# Antibody Fv variants against ribosomal protein uL23

The target is large ribosomal subunit protein uL23 from Methanothermobacter thermautotrophicus.

Target sequence: MDPYAVIMKPHVTEKSMNLIDQNNELAFVVMRKSTKKDVRRAFEELFAVKVERVNTQVTPRGQKIAYIKLAKEHSAEDIAVKLGVF

Starting Fv, with its heavy chain (HC) and light chain (LC) each numbered sequentially: VH: EVQLVQSGAEVKKPGASVKVSCKASGYTFNDYFLHWVRQAPGQGLEWIGGIFPGFGITKYRQKFQGRVTMTADTSTSTVYMELSSLRSEDTAVYYCARETRGYSGGRLISRIDVWGQGTLVTVSS VL: DVQVTQSPSSLSASVGDRVTITCRSSQSIDDSKFNSDFSWYLHKPGKAPQLLIYEVSKLASGVPDRFSGSGSGTDFTLTISSLQPEDFATYYCMQSYGTKFTFGQGTKVEIK

Computed backbone of the complex, before any changes:
């Protein structure tokens, strides 16, 4: 499965920006039918990082948002800067 | 070896649009911003905008907002820049360019390390 | 938006001369609220631009050590310690600011 088909785009809000700094955690819009395991695998492949955990929720508009916390040895801020989100 | 190969020269009339392509090779296309920079005759370098192909993130210089569209085709590793409502002052050599970005020591690391060969776009009546 | 002023706009020099080019930015590279970096490029007619200096003072691969960069805050300098025939070109500084770039106006270095 194409990891960019699973990890679709950054989800940028005031909350998600705070999570980068405060919890080493990024938010992305992900494929609706993806599982937490699919998201972990895809994200680790894309960025060559280790993911500590994934939480997902579906918004009222029907988008699936994944909150992806990185292991301590990796920096969510580094990824955000690389993508131009920060 | 990283390469950016651009489409050939274009001659256009005022009011038309031009679409310039940039085919990337030798690196993971989806993981780097590609930017467009132009140089009009007798002028300096001017940044137009950039695209991150993996997520389709685009950023445009305000001057070009509304006239420029950047797209990427991940299956061909190709970025396109379309500039509409052309004027004579849009005559320039257009370069695509790869940015290497990182974060170290609490700072952005950002540089343009690979450039395409350039595409001359001439706008004349 | 960031503005970058480069000086001089042109200069004439002889082989062996020391050449200094300066850039001043409207936005400090040291401001913790902003992600910013600074680099220098060489451009010859008919060729693509070439990276010379990145991260203010680091030489790009293959760039001779007669080139050096320095600066902090809003003020940046490119120095060529002993000008060579192949160094006659136009030089540009560039500030990266978030995802945007601003180039200086350029400095044409001409043979005297």
């Amino acid at each position: 499965m194409d990891p960019y088909a699973v990890i679709m785009k950054p989800h940028v809000t005031e909350k998600s920006m705070n999570l980068i700094d405060q919890n080493n955690e990024l938010a992305f819009v992900v494929m609706r039918k993806s599982t937490k395991k699919d998201v972990r695998r895809a994200f680790e492949e894309l960025f060559a990082v280790k993911v500590e955990r994934v939480n997902t929720q579906v918004t009222p508009r029907g988008q699936k948002i994944a909150y992806i916390k990185l292991a301590k040895e990796h920096s969510a801020e580094d990824i955000a800067v690389k993508l131009g989100v920060f | 070896e990283v390469q950016l190969v651009q489409s050939g020269a274009e001659v256009k009339k005022p009011g038309a649009s031009v679409k310039v392509s940039c085919k990337a090779s030798g690196y993971t296309f989806n993981d780097y911003f590609l930017h467009w920079v132009r140089q009009a005759p007798g002028q300096g370098l001017e940044w137009i905008g950039g695209i991150f192909p993996g997520f389709g993130i685009t950023k445009y210089r305000q001057k070009f907002q509304g006239r420029v569209t950047m797209t990427a085709d991940t299956s061909t590793s190709t970025v396109y820049m379309e500039l509409s409502s052309l004027r004579s002052e849009d005559t320039a050599v257009y370069y695509c360019a790869r940015e290497t970005r990182g974060y170290s020591g609490g700072r952005l690391i950002s540089r343009i390390d690979v450039w395409g060969q350039g595409t001359l776009v001439t706008v004349s009546s | 938006d960031v503005q970058v002023t480069q000086s001089p706009s042109s200069l004439s020099a002889s082989v062996g001369d020391r050449v200094t080019i300066t850039c001043r930015s409207s936005q400090s590279i040291d401001d913790s609220k902003f992600n910013s970096d600074f680099s220098w490029y060489l451009h010859k007619p008919g060729k693509a631009p070439q990276l010379l200096i990145y991260e203010v003072s680091k030489l790009a691969s293959g760039v001779p050590d007669r080139f050096s960069g320095s600066g902090s805050g809003t003020d940046f300098t490119l120095t060529i310690s002993s000008l060579q025939p192949e160094d006659f070109a136009t030089y540009y500084c560039m500030q990266s600011y978030g995802t945007k770039f601003t180039f200086g106006q350029g400095t044409k270095v001409e043979i005297k």

All structures and binding outcomes here are computed predictions, and none has been measured.

## The heavy-chain loops and neighbouring CDR-L1

Q: Trial 1 makes HC G102F in CDR-H3, where the glycine only grazes target V81. What does an aromatic ring do here?

A: The variant is predicted to bind worse, so the starting design remains the template, the best design so far and the basis for the next trial. The model cannot place this variant reliably, so contacts offer no explanation.

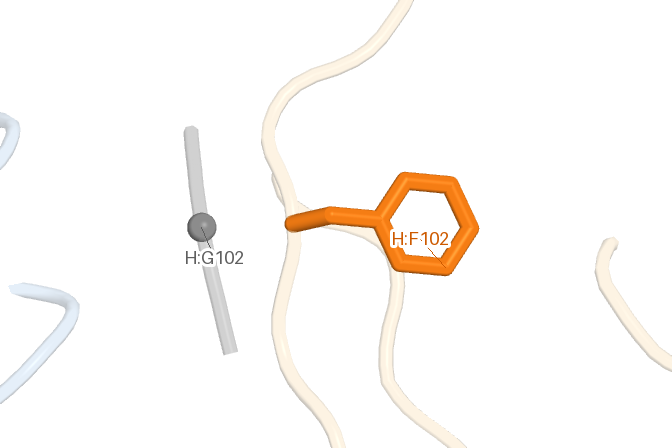
HC G102F, with the old residue in gray and the new in orange; target residues, blue in other close-ups, are too distant to appear. Dashes in these pictures mark polar contacts in a single prediction; the description keeps to bonds found in a majority of the models.

Q: Trial 2 combines HC G56D/R101M/G105S. In CDR-H3, HC R101 hydrogen-bonds to the backbone of target V81 and lies against K82, while HC G56 (CDR-H2) and G105 (CDR-H3) have no lasting contact. How does the set fare?

A: Computed binding goes up, and all three mutations enter the template. HC M101 still lies against target K82, and the other two new residues have no stable partner. Target K82 also gains a salt bridge with HC E99 and contact with HC F33. Removing a positive charge beside this lysine plausibly helps, though no mutation is tested alone.

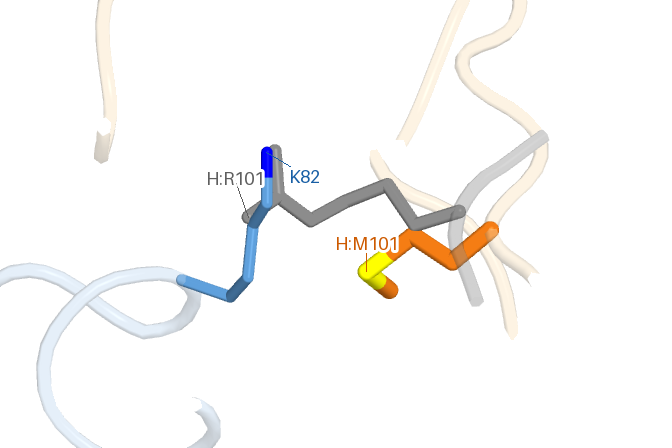
HC R101M beside target K82, with the old binder overlaid on the new pose.

Q: Trial 3 makes HC F33Q/F52W/S110D. HC F33 (CDR-H1) rests on target K82 and L83, HC F52 (CDR-H2) brushes target Y4, and HC S110 (CDR-H3) hydrogen-bonds to target K82. What follows?

A: Predicted binding is about the same, and the template stays. HC Q33 bonds to the backbone of target K82, HC D110 forms a salt bridge with that lysine, and HC W52 meets target F47, K82 and L83. However, HC F55 loses target P10 and F28, so gains and losses may cancel.

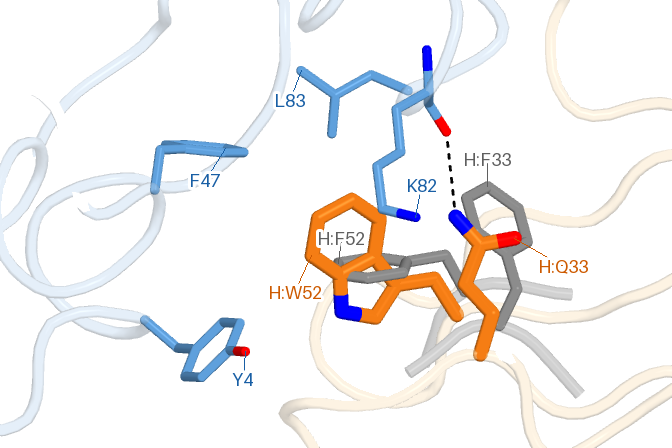
HC F33Q/F52W with target Y4, F47, K82 and L83.

Q: Trial 4 joins HC S105G/G106S to LC F34G. HC S105 has no lasting contact, HC G106 skims target E73 and D78, and LC F34 in CDR-L1 leans on target V81. What is the effect?

A: The combination is predicted to improve binding and becomes the template. The HC G105 backbone hydrogen-bonds to target H74, HC S106 grazes target E73 and H74, and LC G34 makes no stable contact. HC Y103 gains hydrogen bonds to the backbones of target F47 and S75, although HC R107 loses its salt bridge with target D78. The two new glycines may let CDR-H3 settle differently.

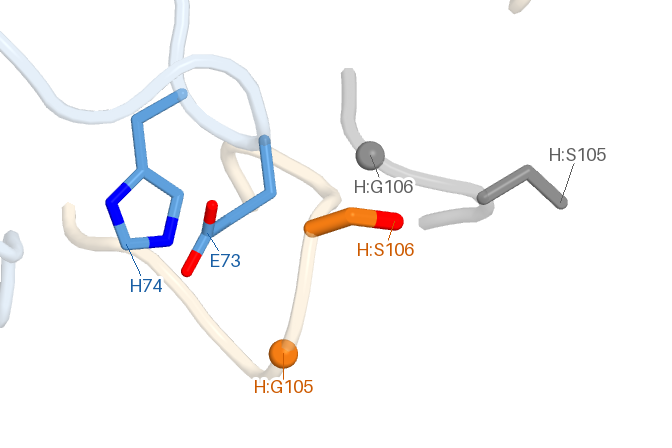
HC S105G/G106S near target E73 and H74.

Q: Trial 5 makes HC G105S alone, replacing the glycine whose backbone bonds to target H74. How does a small side chain fare here?

A: Computed binding drops sharply, and the template keeps glycine. HC S105 has no steady partner, and target F47 loses both its backbone bond with HC Y103 and its contact with HC M101. Glycine probably permits a loop shape that serine disfavors. The same mutation was part of trial 2, where its companions may have masked a cost or the loop may have sat differently.

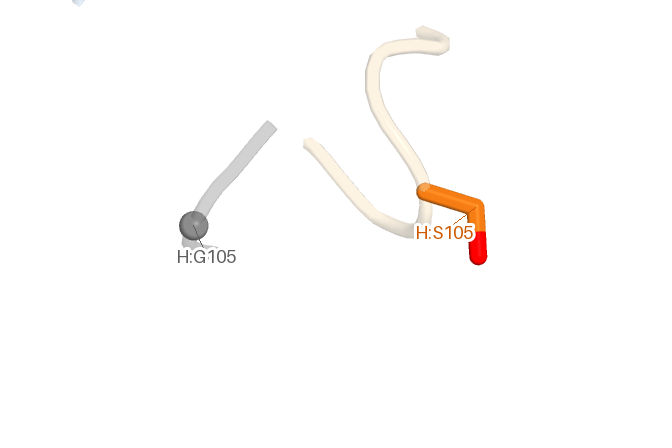
HC G105S, with the old binder overlaid on the new pose and no target residue near enough to show.

## The light-chain loops and the CDR-H3 tip

Q: Trial 6 makes LC T99Y in CDR-L3, where threonine lightly touches target V81, K82 and L83. What comes of a larger side chain?

A: It is predicted to impair binding and is not kept. LC Y99 lies against target V81, K82 and G84, but HC K59 loses its hold on target G84, and HC L108 leaves target I79. The ring may make its own contacts at the expense of its neighbours' fit.

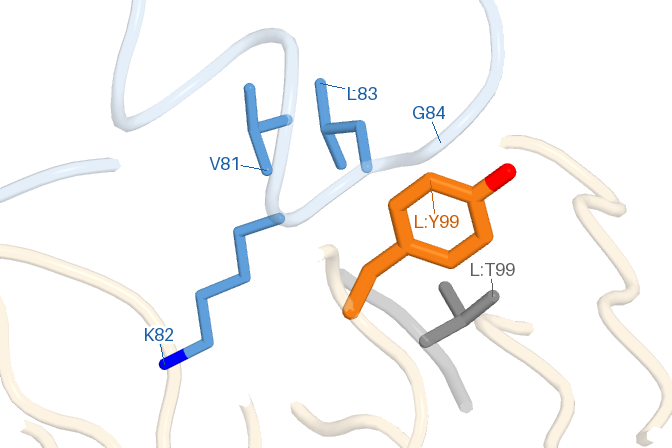
LC T99Y with target V81, K82, L83 and G84.

Q: Trial 7 makes HC G105N, again at the glycine bonded to target H74. How does asparagine compare?

A: The variant is predicted to bind worse, so glycine stays. HC N105 makes no lasting contact, and the backbone bond between HC Y103 and target F47 disappears, as it does with serine. Asparagine can often replace glycine in turns, but this loop seems to favor having no side chain here.

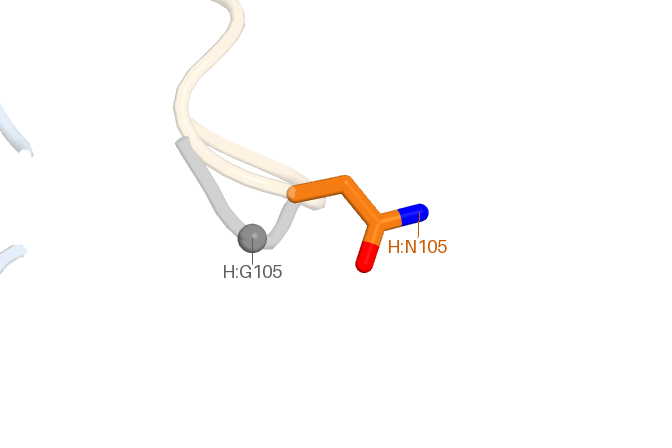
HC G105N, with no target residue close enough to draw.

Q: Trial 8 makes LC D31N in CDR-L1. The aspartate sits against target D78, bringing two negative charges together. What does a neutral amide do?

A: Computed binding goes down, and the template retains aspartate. LC N31 no longer holds contact with the target, and the bond from HC Y103 to target F47 is lost, as is contact between HC L108 and target I79. These losses may outweigh any relief of repulsion, though why they occur is unclear.

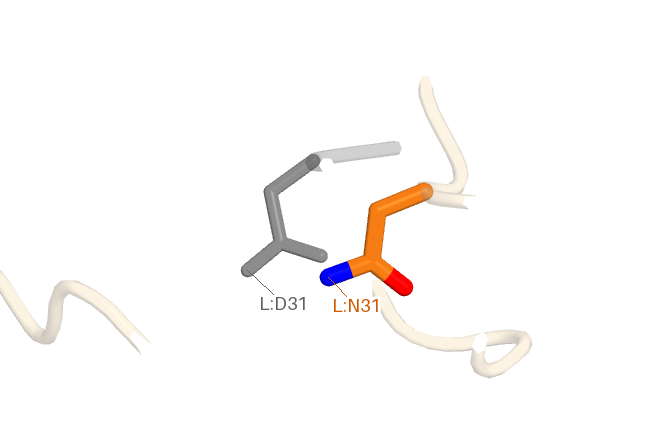
LC D31N, with the old binder superposed on the new pose and no target residue in range.

Q: Trial 9 makes LC K33H, at a CDR-L1 lysine that hydrogen-bonds to the backbone of target E73. What happens?

A: Predicted binding hardly moves, and the template is unchanged. LC H33 only brushes target E73 and D78, which suggests that the lysine's bond contributes little.

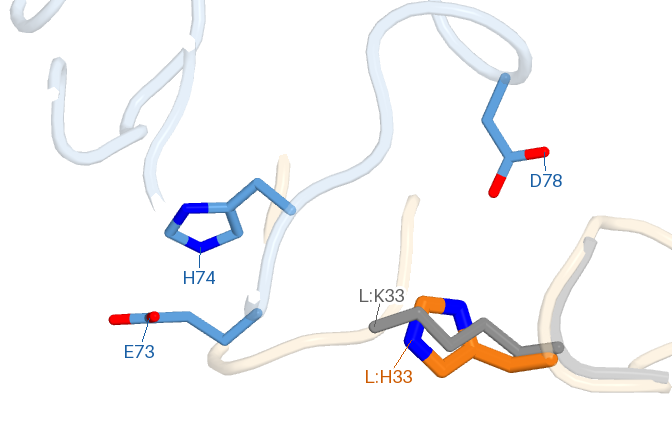
LC K33H with target E73, H74 and D78.

Q: Trial 10 makes LC G34F, restoring the starting residue where glycine has no steady contact. How does the ring fare?

A: This reversal is predicted to bind worse, and glycine remains. LC F34 just reaches target V81, while HC M101 loses target F47 and HC F33 loses target L83. The ring may hinder the seating of the heavy-chain loops, which would mean that its removal helped in trial 4.

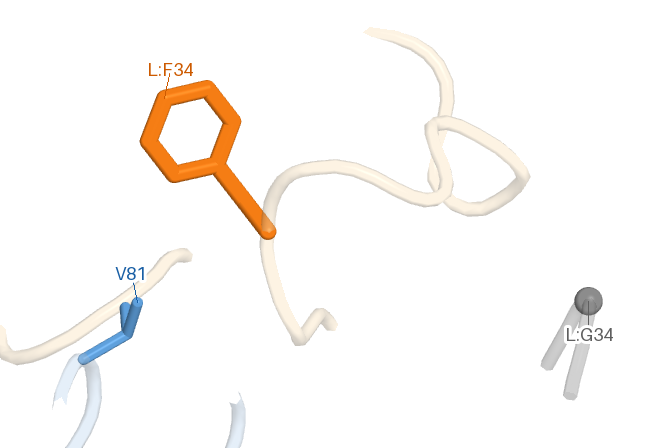
LC G34F near target V81, with the old binder overlaid on the new pose.

## CDR-L3, CDR-H2 and CDR-H3 around target K82 and G84

Q: Trial 11 makes LC G98A in CDR-L3, where the glycine backbone hydrogen-bonds to target K82. What does an added methyl group do?

A: It is predicted to impair binding and is left out. LC A98 loses the bond and merely skims target V81 and G84. HC F55 also parts from target Y4 and M8, so the methyl may shift how the whole Fv sits.

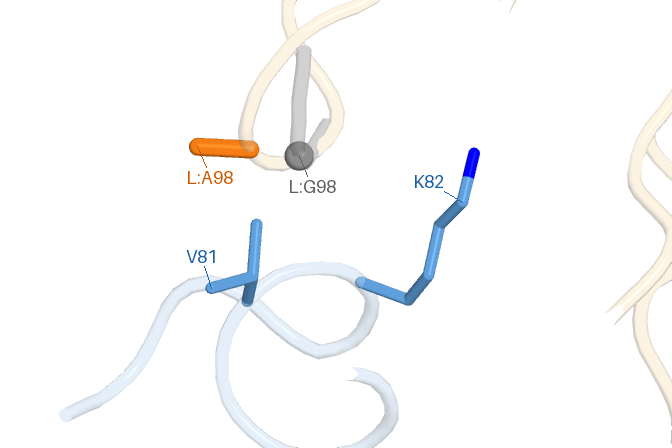
LC G98A beside target V81 and K82.

Q: Trial 12 makes HC K59Q in CDR-H2. The lysine touches target G84 and hydrogen-bonds to its backbone. How does glutamine compare?

A: Computed binding stays about level, and the template keeps lysine. HC Q59 makes the same backbone bond, which apparently needs a donor but no charge. Target K82 loses its links to HC S110 and LC D37 with no evident net cost.

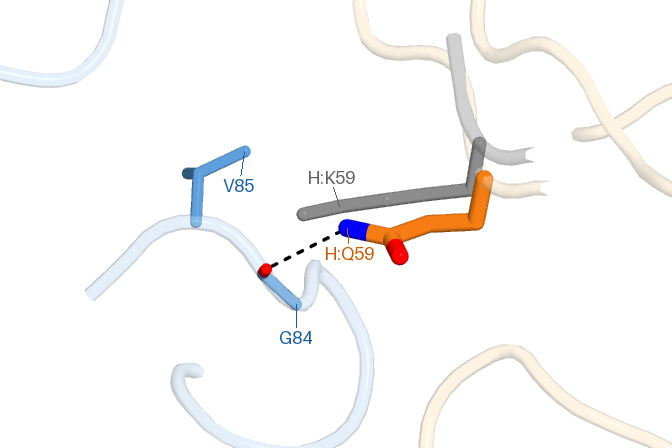
HC K59Q with target G84 and V85.

Q: Trial 13 makes LC T99S, at the threonine that grazes target V81, K82 and L83. What comes of removing a methyl group?

A: The variant is predicted to bind better and becomes the template. LC S99 hydrogen-bonds to the backbone of target K82, as does HC K59, which leaves target G84. The HC T100 backbone and HC L108 also engage that lysine. Taken with the tyrosine result, this suggests that a small hydroxyl-bearing residue fits here more easily than a bulkier one.

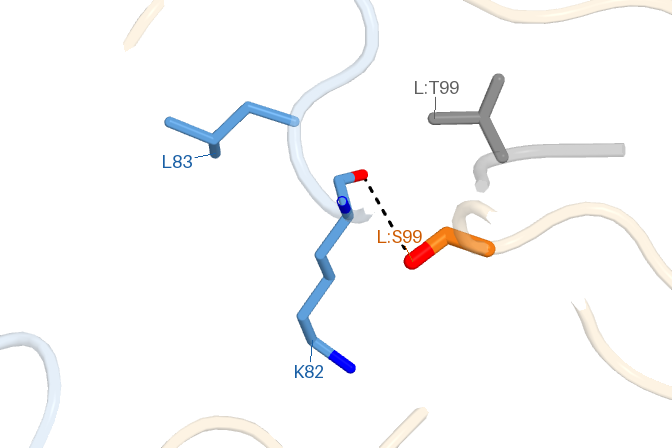
LC T99S next to target K82 and L83.

Q: Trial 14 makes HC I109L in CDR-H3, where isoleucine has only glancing contact with target K82. What does moving the side chain's branch point do?

A: Computed binding goes up, and the mutation is kept. The HC L109 backbone now hydrogen-bonds to target K82. Leucine branches farther from the main chain, which may free the backbone to turn toward the lysine.

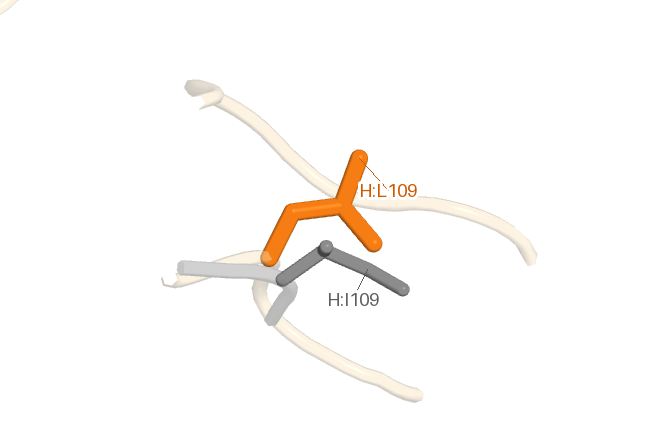
HC I109L, with no target residue close enough to be drawn.

## The whole interface

The best design is that of trial 14, which carries HC G56D/R101M/G106S/I109L and LC F34G/T99S. It is predicted to bind far better than the start, and its interface is modelled with confidence.

Its sequence: VH: EVQLVQSGAEVKKPGASVKVSCKASGYTFNDYFLHWVRQAPGQGLEWIGGIFPGFDITKYRQKFQGRVTMTADTSTSTVYMELSSLRSEDTAVYYCARETMGYSGSRLLSRIDVWGQGTLVTVSS VL: DVQVTQSPSSLSASVGDRVTITCRSSQSIDDSKGNSDFSWYLHKPGKAPQLLIYEVSKLASGVPDRFSGSGSGTDFTLTISSLQPEDFATYYCMQSYGSKFTFGQGTKVEIK

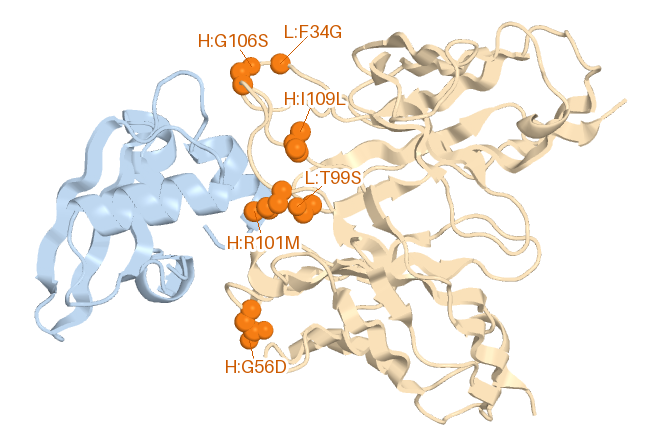
The whole complex, with the target pale blue, the binder pale orange and side chains that differ from the start as orange spheres.

The predictions favor a binder that surrounds target K82. HC E99 supplies the opposite charge, the backbones of HC T100 and L109 add hydrogen bonds, and HC F33, M101 and L108 provide nonpolar contact. Two aromatic residues, neither varied here, spread across much of the remaining site. HC F55 covers target Y4, I7 through P10, F28, L46 and L83. HC Y103 lies against target V49, H74 and I79 and bonds to the backbones of target F47 and S75.

Around these contacts, the predictions favor residues that appear to let the loops settle: glycine at HC 105, LC 34 and LC 98, serine at LC 99, and leucine over isoleucine at HC 109. They tolerate glutamine at HC 59 and histidine at LC 33. They disfavor aromatic bulk at HC 102, LC 34 and LC 99, asparagine in place of LC D31 despite the nearby target D78, and above all serine at HC 105 once that backbone bonds to target H74.